# Side-chain swaps in an antibody against a Burkholderia CsgH-like protein

A glutamate on one strand of the target, ringed by side chains from both antibody chains, was the most distinctive residue of this site. The target was a CsgH-like domain-containing protein from Burkholderia, and the binder was an antibody Fv.

Target sequence: MVGIHDLNAYFDIAASAGGVNIVPHVQAAAPVDVSYSLRITKTGGAGSASLTRSGESRLAGGEDRPLATMRLSVDSGDICKATLVLHVNGEHAEYSVDCNPQRASN

Starting design: VH: QVQLVQSGAEVKKPGASVKVSCKASGYLFDGDSIHWVRQAPGQGLEWMGRILFESGYTKYAPRLQDRVTMTRDTSTSTVYMELSSLRSEDTAVYYCARYGESGLAYWGQGTTVTVSS VL: DVVMTQSPLSLPVTLGQPASISCKSSQSLRLGKDMQALNWFQQRPGQSPRRLIYEGVIRDSGVPDRFSGSGSGTDFTLKISRVEAEDVGVYYCMQNYQKPFTFGQGTRLEIK

A model of the two together, with the target as the first chain:
Amino acid sequence: MVGIHDLNAYFDIAASAGGVNIVPHVQAAAPVDVSYSLRITKTGGAGSASLTRSGESRLAGGEDRPLATMRLSVDSGDICKATLVLHVNGEHAEYSVDCNPQRASN
Amino acid sequence: QVQLVQSGAEVKKPGASVKVSCKASGYLFDGDSIHWVRQAPGQGLEWMGRILFESGYTKYAPRLQDRVTMTRDTSTSTVYMELSSLRSEDTAVYYCARYGESGLAYWGQGTTVTVSS
Amino acid sequence: DVVMTQSPLSLPVTLGQPASISCKSSQSLRLGKDMQALNWFQQRPGQSPRRLIYEGVIRDSGVPDRFSGSGSGTDFTLKISRVEAEDVGVYYCMQNYQKPFTFGQGTRLEIK
Repeated sequence: MVGIHDLNAYFDIAASAGGVNIVPHVQAAAPVDVSYSLRITKTGGAGSASLTRSGESRLAGGEDRPLATMRLSVDSGDICKATLVLHVNGEHAEYSVDCNPQRASN
Repeated sequence: QVQLVQSGAEVKKPGASVKVSCKASGYLFDGDSIHWVRQAPGQGLEWMGRILFESGYTKYAPRLQDRVTMTRDTSTSTVYMELSSLRSEDTAVYYCARYGESGLAYWGQGTTVTVSS
Repeated sequence: DVVMTQSPLSLPVTLGQPASISCKSSQSLRLGKDMQALNWFQQRPGQSPRRLIYEGVIRDSGVPDRFSGSGSGTDFTLKISRVEAEDVGVYYCMQNYQKPFTFGQGTRLEIK
């Protein structure tokens, strides 16, 4: 029986011109249907923004799959948080990261 | 501004099959899925199943799984739902809906299927 | 299957007054700390369903702020703070916790 413990997730966060690319990845140990909800929040001097992306996917065993590519502008003072919720057959896991690669250097 | 446009009304006899199409404006991406929900006259909503657009992988409601088939054409961003061995109780409006923001966010206009002798 | 039970099934309301619709599930719909696998829909006469609320509490884009969702676990409520004429229709809750997705029976809102 495949469940949430057969999955792992991480974020690929990369700076780009004036912003950031955010790509959540899911790794599956066995074949599985997964639902996901991705929420990115940004707060800063220009106010707040929220971006969401949801979907359903079928993963193969041994697969590492990018679920979405999200791009947004960020300034060095912005607080950016990416949250991914994975849902498999009544079980779920939540993964969160700081998505502003420029903040710490100022 | 996602739009789902469905094929027109159908009248069928018992025992026949019906195939309803659902075309999305723009592209359906990896991770997108189309669900089908029907509504008999004066009644509530019944989920029929869904298809993952990119892979074509399906999941059907157990009550219908022996009679329903969903397919897609990625080149035209179109999904199809076929229901076989029609009965009078299959008379309903059939909706396609796109999964988004943790649920059924965008709905087609509906396709009326009437099954009568 | 998860059974969804709505009350009331018929809801006559005076214009400008509040309305409240209850939805109960046969099992918890909780997905993490603040997320519930629950949608609310409005179906106006002759129209397709339109989503109002997702994740139990989040208002969908373009939905007036007089609509609000609350609740968690097995008990959920849709509220309309001041009913307007265009709110006439049938309201459905839906769980997307597990397949098959299932709906409540619907609540018919009418202006009396």

All structures and binding effects here were computed, and would need experiments to confirm them. Binder residues are labelled heavy or light and numbered sequentially along each chain, not by an antibody scheme.

That glutamate, target E56, began with hydrogen bonds to heavy G31, S33 and H35 and salt bridges to heavy R50 and light K99. Each variant was built from, and compared with, the best design so far, called the incumbent.

1. The first variant swapped R to N at heavy position 50 and G to N at heavy position 100. R50, in CDR-H2, had formed salt bridges with target D33 and E56, while G100, in CDR-H3, had grazed target S54. Carrying both swaps, the binder was predicted to attach less firmly. No reliable pose emerged. Lost charge pairing or lost glycine flexibility could have been responsible.

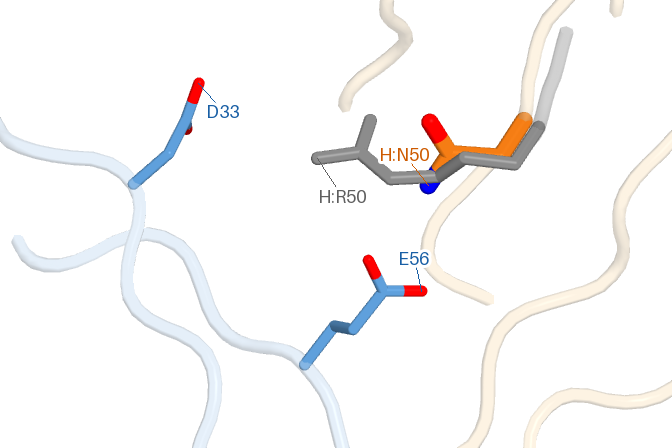
R to N at heavy position 50, with the old side chain gray, the new one orange, and target D33 and E56 blue. Throughout, dashed lines are the polar contacts of just the one model drawn; the text follows the consensus of the predictions, so the two can differ.

2. In CDR-L3, Y to F at light position 97 removed a hydroxyl. The tyrosine had rested on target G90 and hydrogen-bonded to its backbone, while its own backbone bonded to target H87. With this swap, the binder was expected to bind about as tightly, and the incumbent stayed. Phenylalanine kept everything but the bond to G90, suggesting that the hydroxyl contributed little.

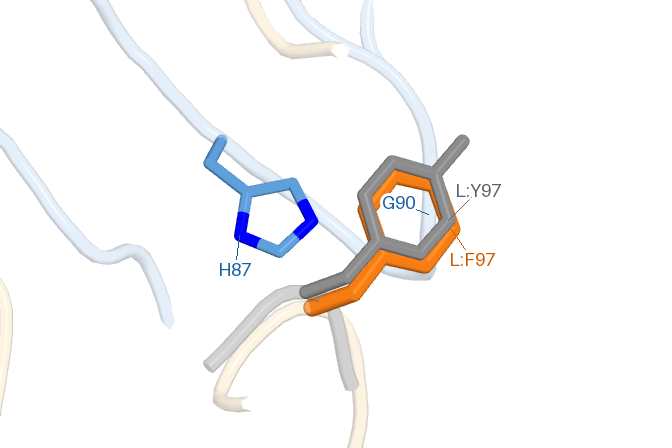
Y to F at light position 97, beside target H87 and G90.

3. The swap of L to I at light position 31 reshaped a CDR-L1 side chain that had lain against target H87 and H92. It made predicted binding no different to speak of, and was not kept. Isoleucine met the same histidines, so this patch apparently accepted either branching pattern.

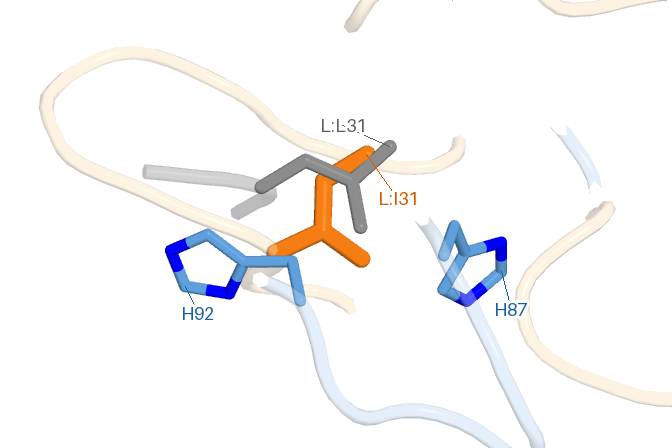
L to I at light position 31, beside target H87 and H92.

4. In CDR-H2, Y to Q at heavy position 57 replaced a residue that had packed against target D33 and R58 and hydrogen-bonded to the latter. Carrying glutamine, the binder was computed to attach with roughly equal firmness, so tyrosine stayed. Only the packing against R58 survived, and heavy S33 also stopped packing against target E56. The ring's extra contacts seemed to be worth little.

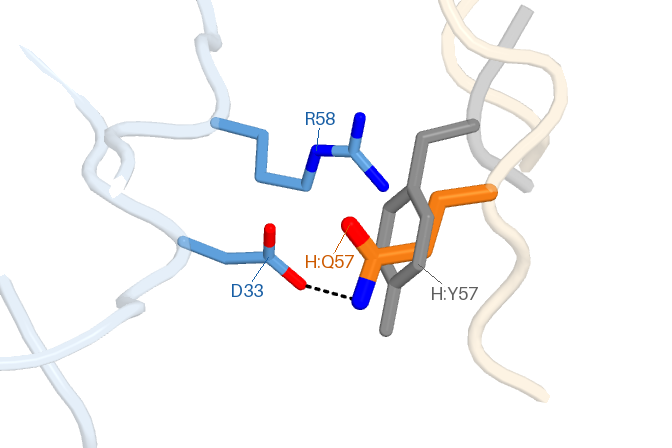
Y to Q at heavy position 57, with target D33 and R58.

5. Next came Y to R at heavy position 99, where the CDR-H3 tyrosine had lain over target G55 and E56. With arginine, the binder was expected to bind less tightly, and the swap was dropped. The complex could not be modelled confidently. Glycine leaves a strand's backbone exposed, and a flat ring probably covered it better than a flexible, charged chain, even with a glutamate nearby.

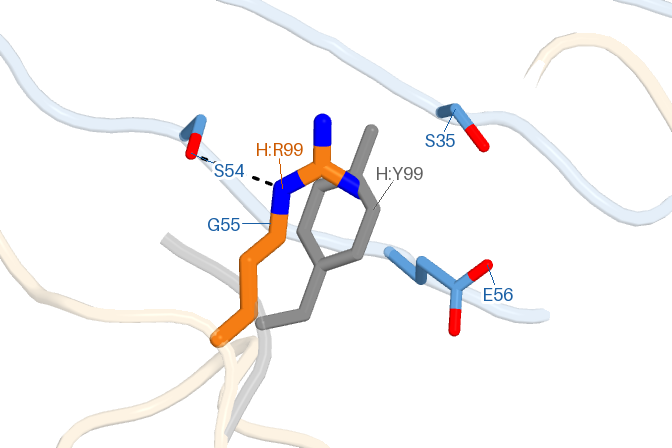
Y to R at heavy position 99, among target S35, S54, G55 and E56.

6. The swap of E to A at light position 55 shortened a CDR-L2 residue that had formed a salt bridge with target R39. It made predicted binding weaker, so glutamate stayed. There was no dependable pose to inspect, but alanine cannot pair with arginine, making the missing bridge the simplest explanation.

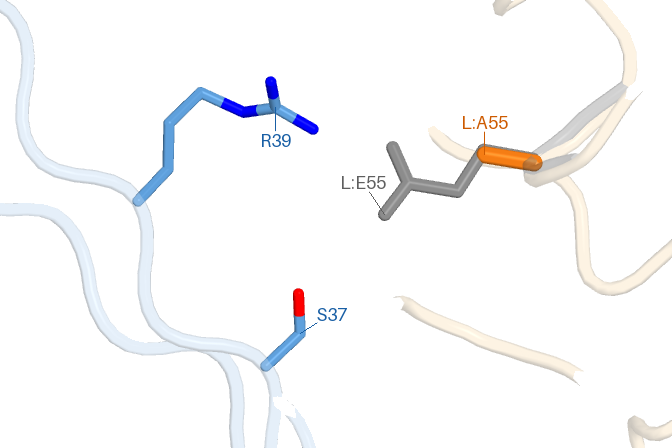
E to A at light position 55, overlaid on the earlier design's pose near target S37 and R39.

7. This variant combined F to W at heavy position 29 with R to N at light position 30. The old residues, in CDR-H1 and CDR-L1, had only brushed target R53 and H92, respectively. Carrying the pair, the binder was predicted to attach about as firmly, and neither was kept. Tryptophan settled against R53, asparagine still skimmed H92, and heavy S33 lost its packing against target E56. The effects may have been small or may have cancelled.

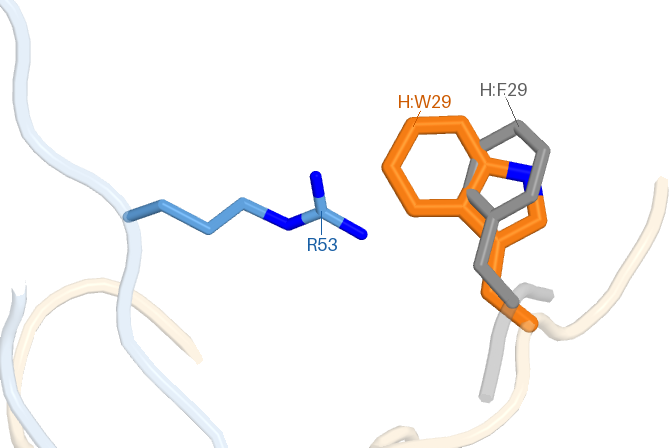
F to W at heavy position 29, next to target R53.

8. The swap of Y to W at heavy position 99 enlarged the ring that had covered target G55 and E56. With tryptophan, the binder was expected to bind less tightly, and the incumbent stood. The variant's placement was uncertain. Together with the arginine result, this suggested that tyrosine's particular size and shape mattered, beyond aromatic character alone.

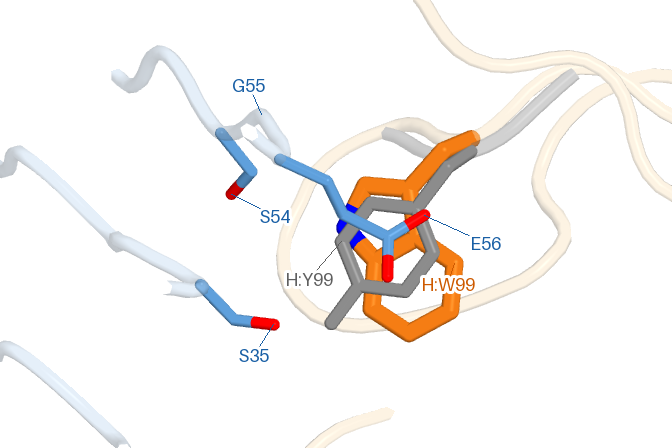
Y to W at heavy position 99, overlaid on the earlier design's pose with target S35, S54, G55 and E56.

9. In CDR-H2, L to A at heavy position 52 trimmed a side chain that had stretched along target E56, S57 and R58. The swap made computed binding weaker and was discarded. No trustworthy pose resulted, but a methyl group probably could not reach the surface that leucine had covered. Even charged residues offer nonpolar stems to pack against.

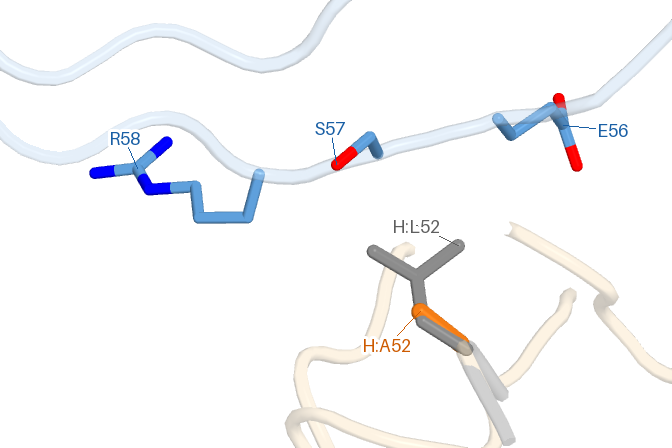
L to A at heavy position 52, alongside target E56, S57 and R58.

10. The swap of Y to H at light position 97 revisited the tyrosine that had contacted target H87 and G90. Carrying histidine, the binder was predicted to attach more firmly, and this variant became the incumbent. Histidine kept the hydrogen bonds and the packing, so the contacts did not explain the gain. Since phenylalanine had changed little, a smaller, more polar ring perhaps suited this target loop.

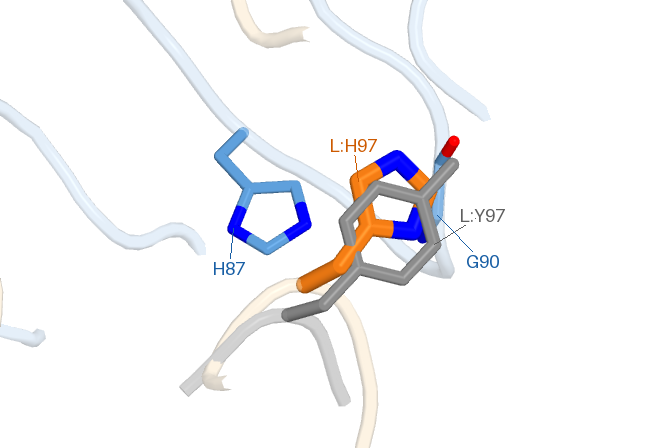
Y to H at light position 97, beside target H87 and G90.

11. Also in CDR-L3, K to Y at light position 99 replaced a salt-bridge partner of target E56. With tyrosine, the binder was expected to bind more tightly, and the swap was carried forward. The new side chain hydrogen-bonded to E56, and its backbone to target N89. Heavy S102 gained a hydrogen bond to target S54 and light M35 reached target S37, while heavy R50 lost its bridge to E56. A neutral donor may have satisfied the glutamate at a lower cost in shed water than lysine.

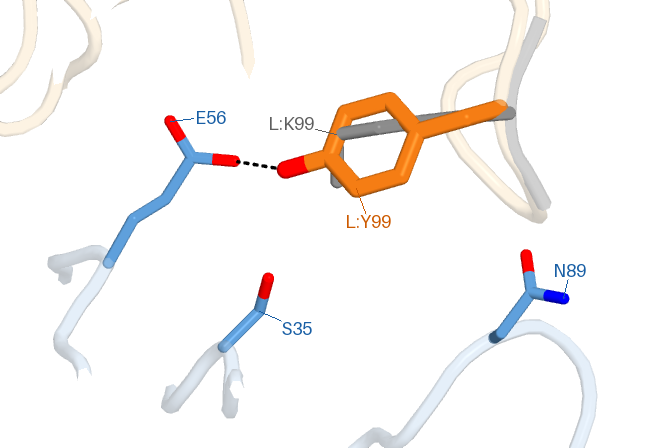
K to Y at light position 99, with target S35, E56 and N89.

12. In CDR-H3, S to F at heavy position 102 replaced a serine whose backbone and side chain had both hydrogen-bonded to target S54. The swap made predicted binding weaker and was not kept. Phenylalanine retained the backbone bond and leaned on target S37, and heavy E101 gained a backbone bond to S54. These contacts apparently did not make up for putting a bulky ring in place of a small polar group.

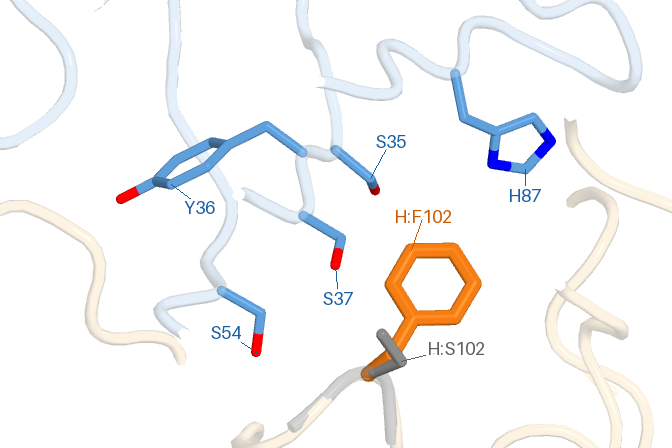
S to F at heavy position 102, among target S35, Y36, S37, S54 and H87.

13. This variant paired L to P at heavy position 52 with K to F at light position 33. The leucine had covered target E56 through R58, while the CDR-L1 lysine had hardly reached target E94. Carrying both, the binder was computed to attach far less firmly, and the incumbent remained. No pose could be assigned with confidence. Proline may have removed packing, as alanine presumably had, and also distorted the loop, but the phenylalanine's share was unknown.

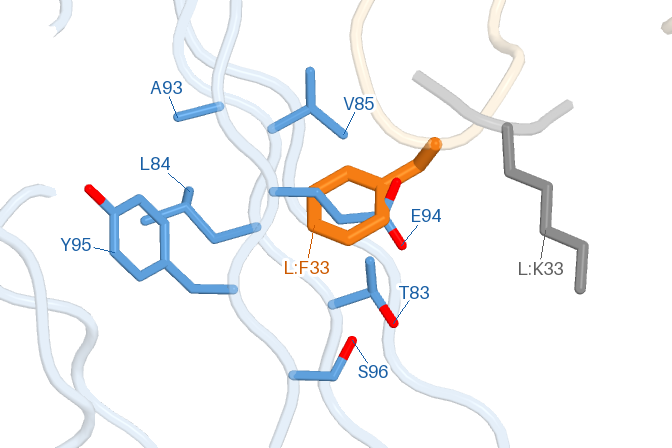
K to F at light position 33, overlaid on the earlier design's pose near target T83 to V85 and A93 to S96.

14. The next swaps were E to G at heavy position 101 and F to Y at light position 101. The CDR-H3 glutamate had grazed target T52 and S54, and the CDR-L3 phenylalanine had grazed target E56. With both, the binder was expected to bind far more tightly, and it became the incumbent. Glycine's backbone hydrogen-bonded to S54, while tyrosine remained marginal to E56. Heavy S55 came to rest on target R58, and heavy S102 lost its side-chain bond to S54. Glycine may have let the loop settle against the strand, although neither swap was tested alone.

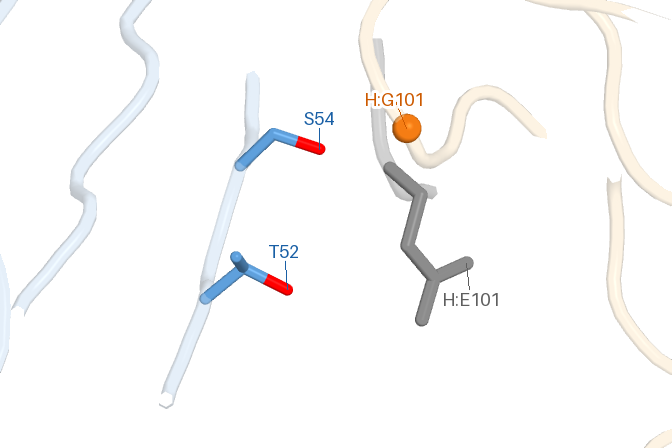
E to G at heavy position 101, near target T52 and S54.

15. This variant joined G to D at heavy position 31 with S to F at heavy position 102. The CDR-H1 glycine had bonded backbone to backbone with target E56, and the serine's backbone had bonded to target S54. The swaps made predicted binding weaker, and both were dropped. Aspartate kept the backbone bond, bridged to target R53, and added packing and a hydrogen bond with target Y36. Phenylalanine touched target S35, Y36, S37, V85 and H87 but gave up the S54 bond. Heavy D30 lost its bridge to target R65, and heavy S55 and light M35 lost packing against target R58 and S37. The new contacts seemingly displaced more useful ones.

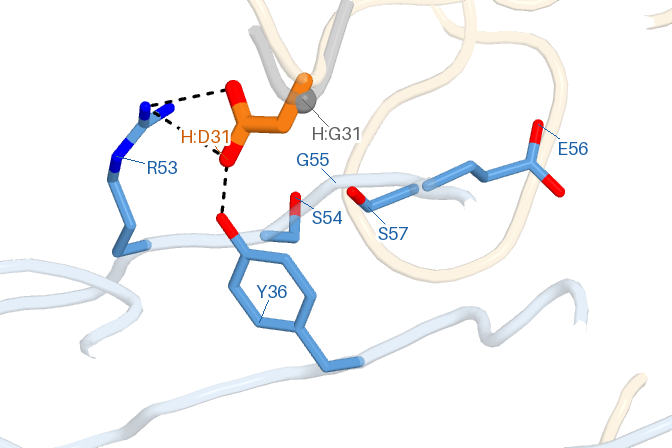
G to D at heavy position 31, with target Y36 and R53 through S57.

16. Here S to F at heavy position 102 came with L to I at light position 31. The serine had bonded through its backbone to target S54, and the leucine had lain against target H87 and H92. Carrying these swaps, the binder was predicted to attach far less firmly, and neither was kept. Isoleucine held both histidines, while phenylalanine again traded the S54 bond for broad packing. The same heavy S55 and light M35 contacts vanished, as did a backbone bond from light K33 to target E94. On earlier incumbents, isoleucine alone had been neutral and phenylalanine alone unfavorable, so the ring was the likelier cause.

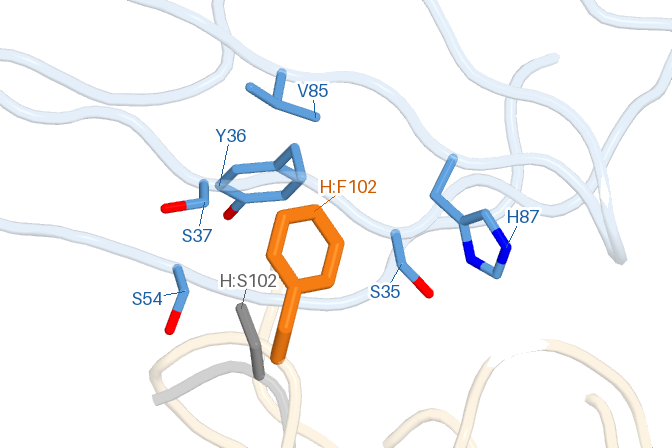
S to F at heavy position 102, among target S35, Y36, S37, S54, V85 and H87.

The best design was variant 14, which had a confidently modelled interface and was predicted to bind far more tightly than the start. It carried Y to H at light position 97, K to Y at light position 99, F to Y at light position 101 and E to G at heavy position 101.

Final design: VH: QVQLVQSGAEVKKPGASVKVSCKASGYLFDGDSIHWVRQAPGQGLEWMGRILFESGYTKYAPRLQDRVTMTRDTSTSTVYMELSSLRSEDTAVYYCARYGGSGLAYWGQGTTVTVSS VL: DVVMTQSPLSLPVTLGQPASISCKSSQSLRLGKDMQALNWFQQRPGQSPRRLIYEGVIRDSGVPDRFSGSGSGTDFTLKISRVEAEDVGVYYCMQNHQYPYTFGQGTRLEIK

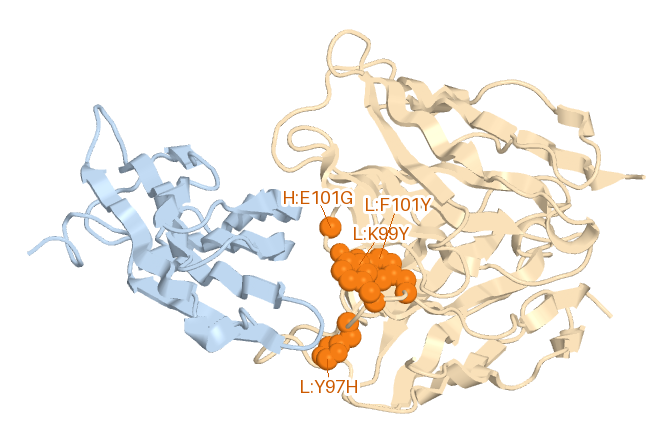
The final complex, with the target pale blue, the binder pale orange, and side chains that differ from the start as orange spheres.

The predictions favored surrounding target E56 with hydrogen bonds, from the heavy G31 backbone, heavy S33 and H35, and light Y99, with leucine at heavy 52 and tyrosine at heavy 99 packed alongside. Charge pairs lay farther out: light E55 with target R39, heavy R50 with target D33, and heavy D30 with target R65. They also favored histidine at light 97 and small residues at heavy 101 and 102, whose backbones bonded to target S54, though the glycine was only tested together with light Y101. Light 31 accepted leucine or isoleucine, and heavy 57 tyrosine or glutamine.

The swaps to avoid, by these predictions, were trimming heavy L52, removing the charge of light E55, putting arginine or tryptophan at heavy 99, and placing phenylalanine at heavy 102, however much extra surface it touched.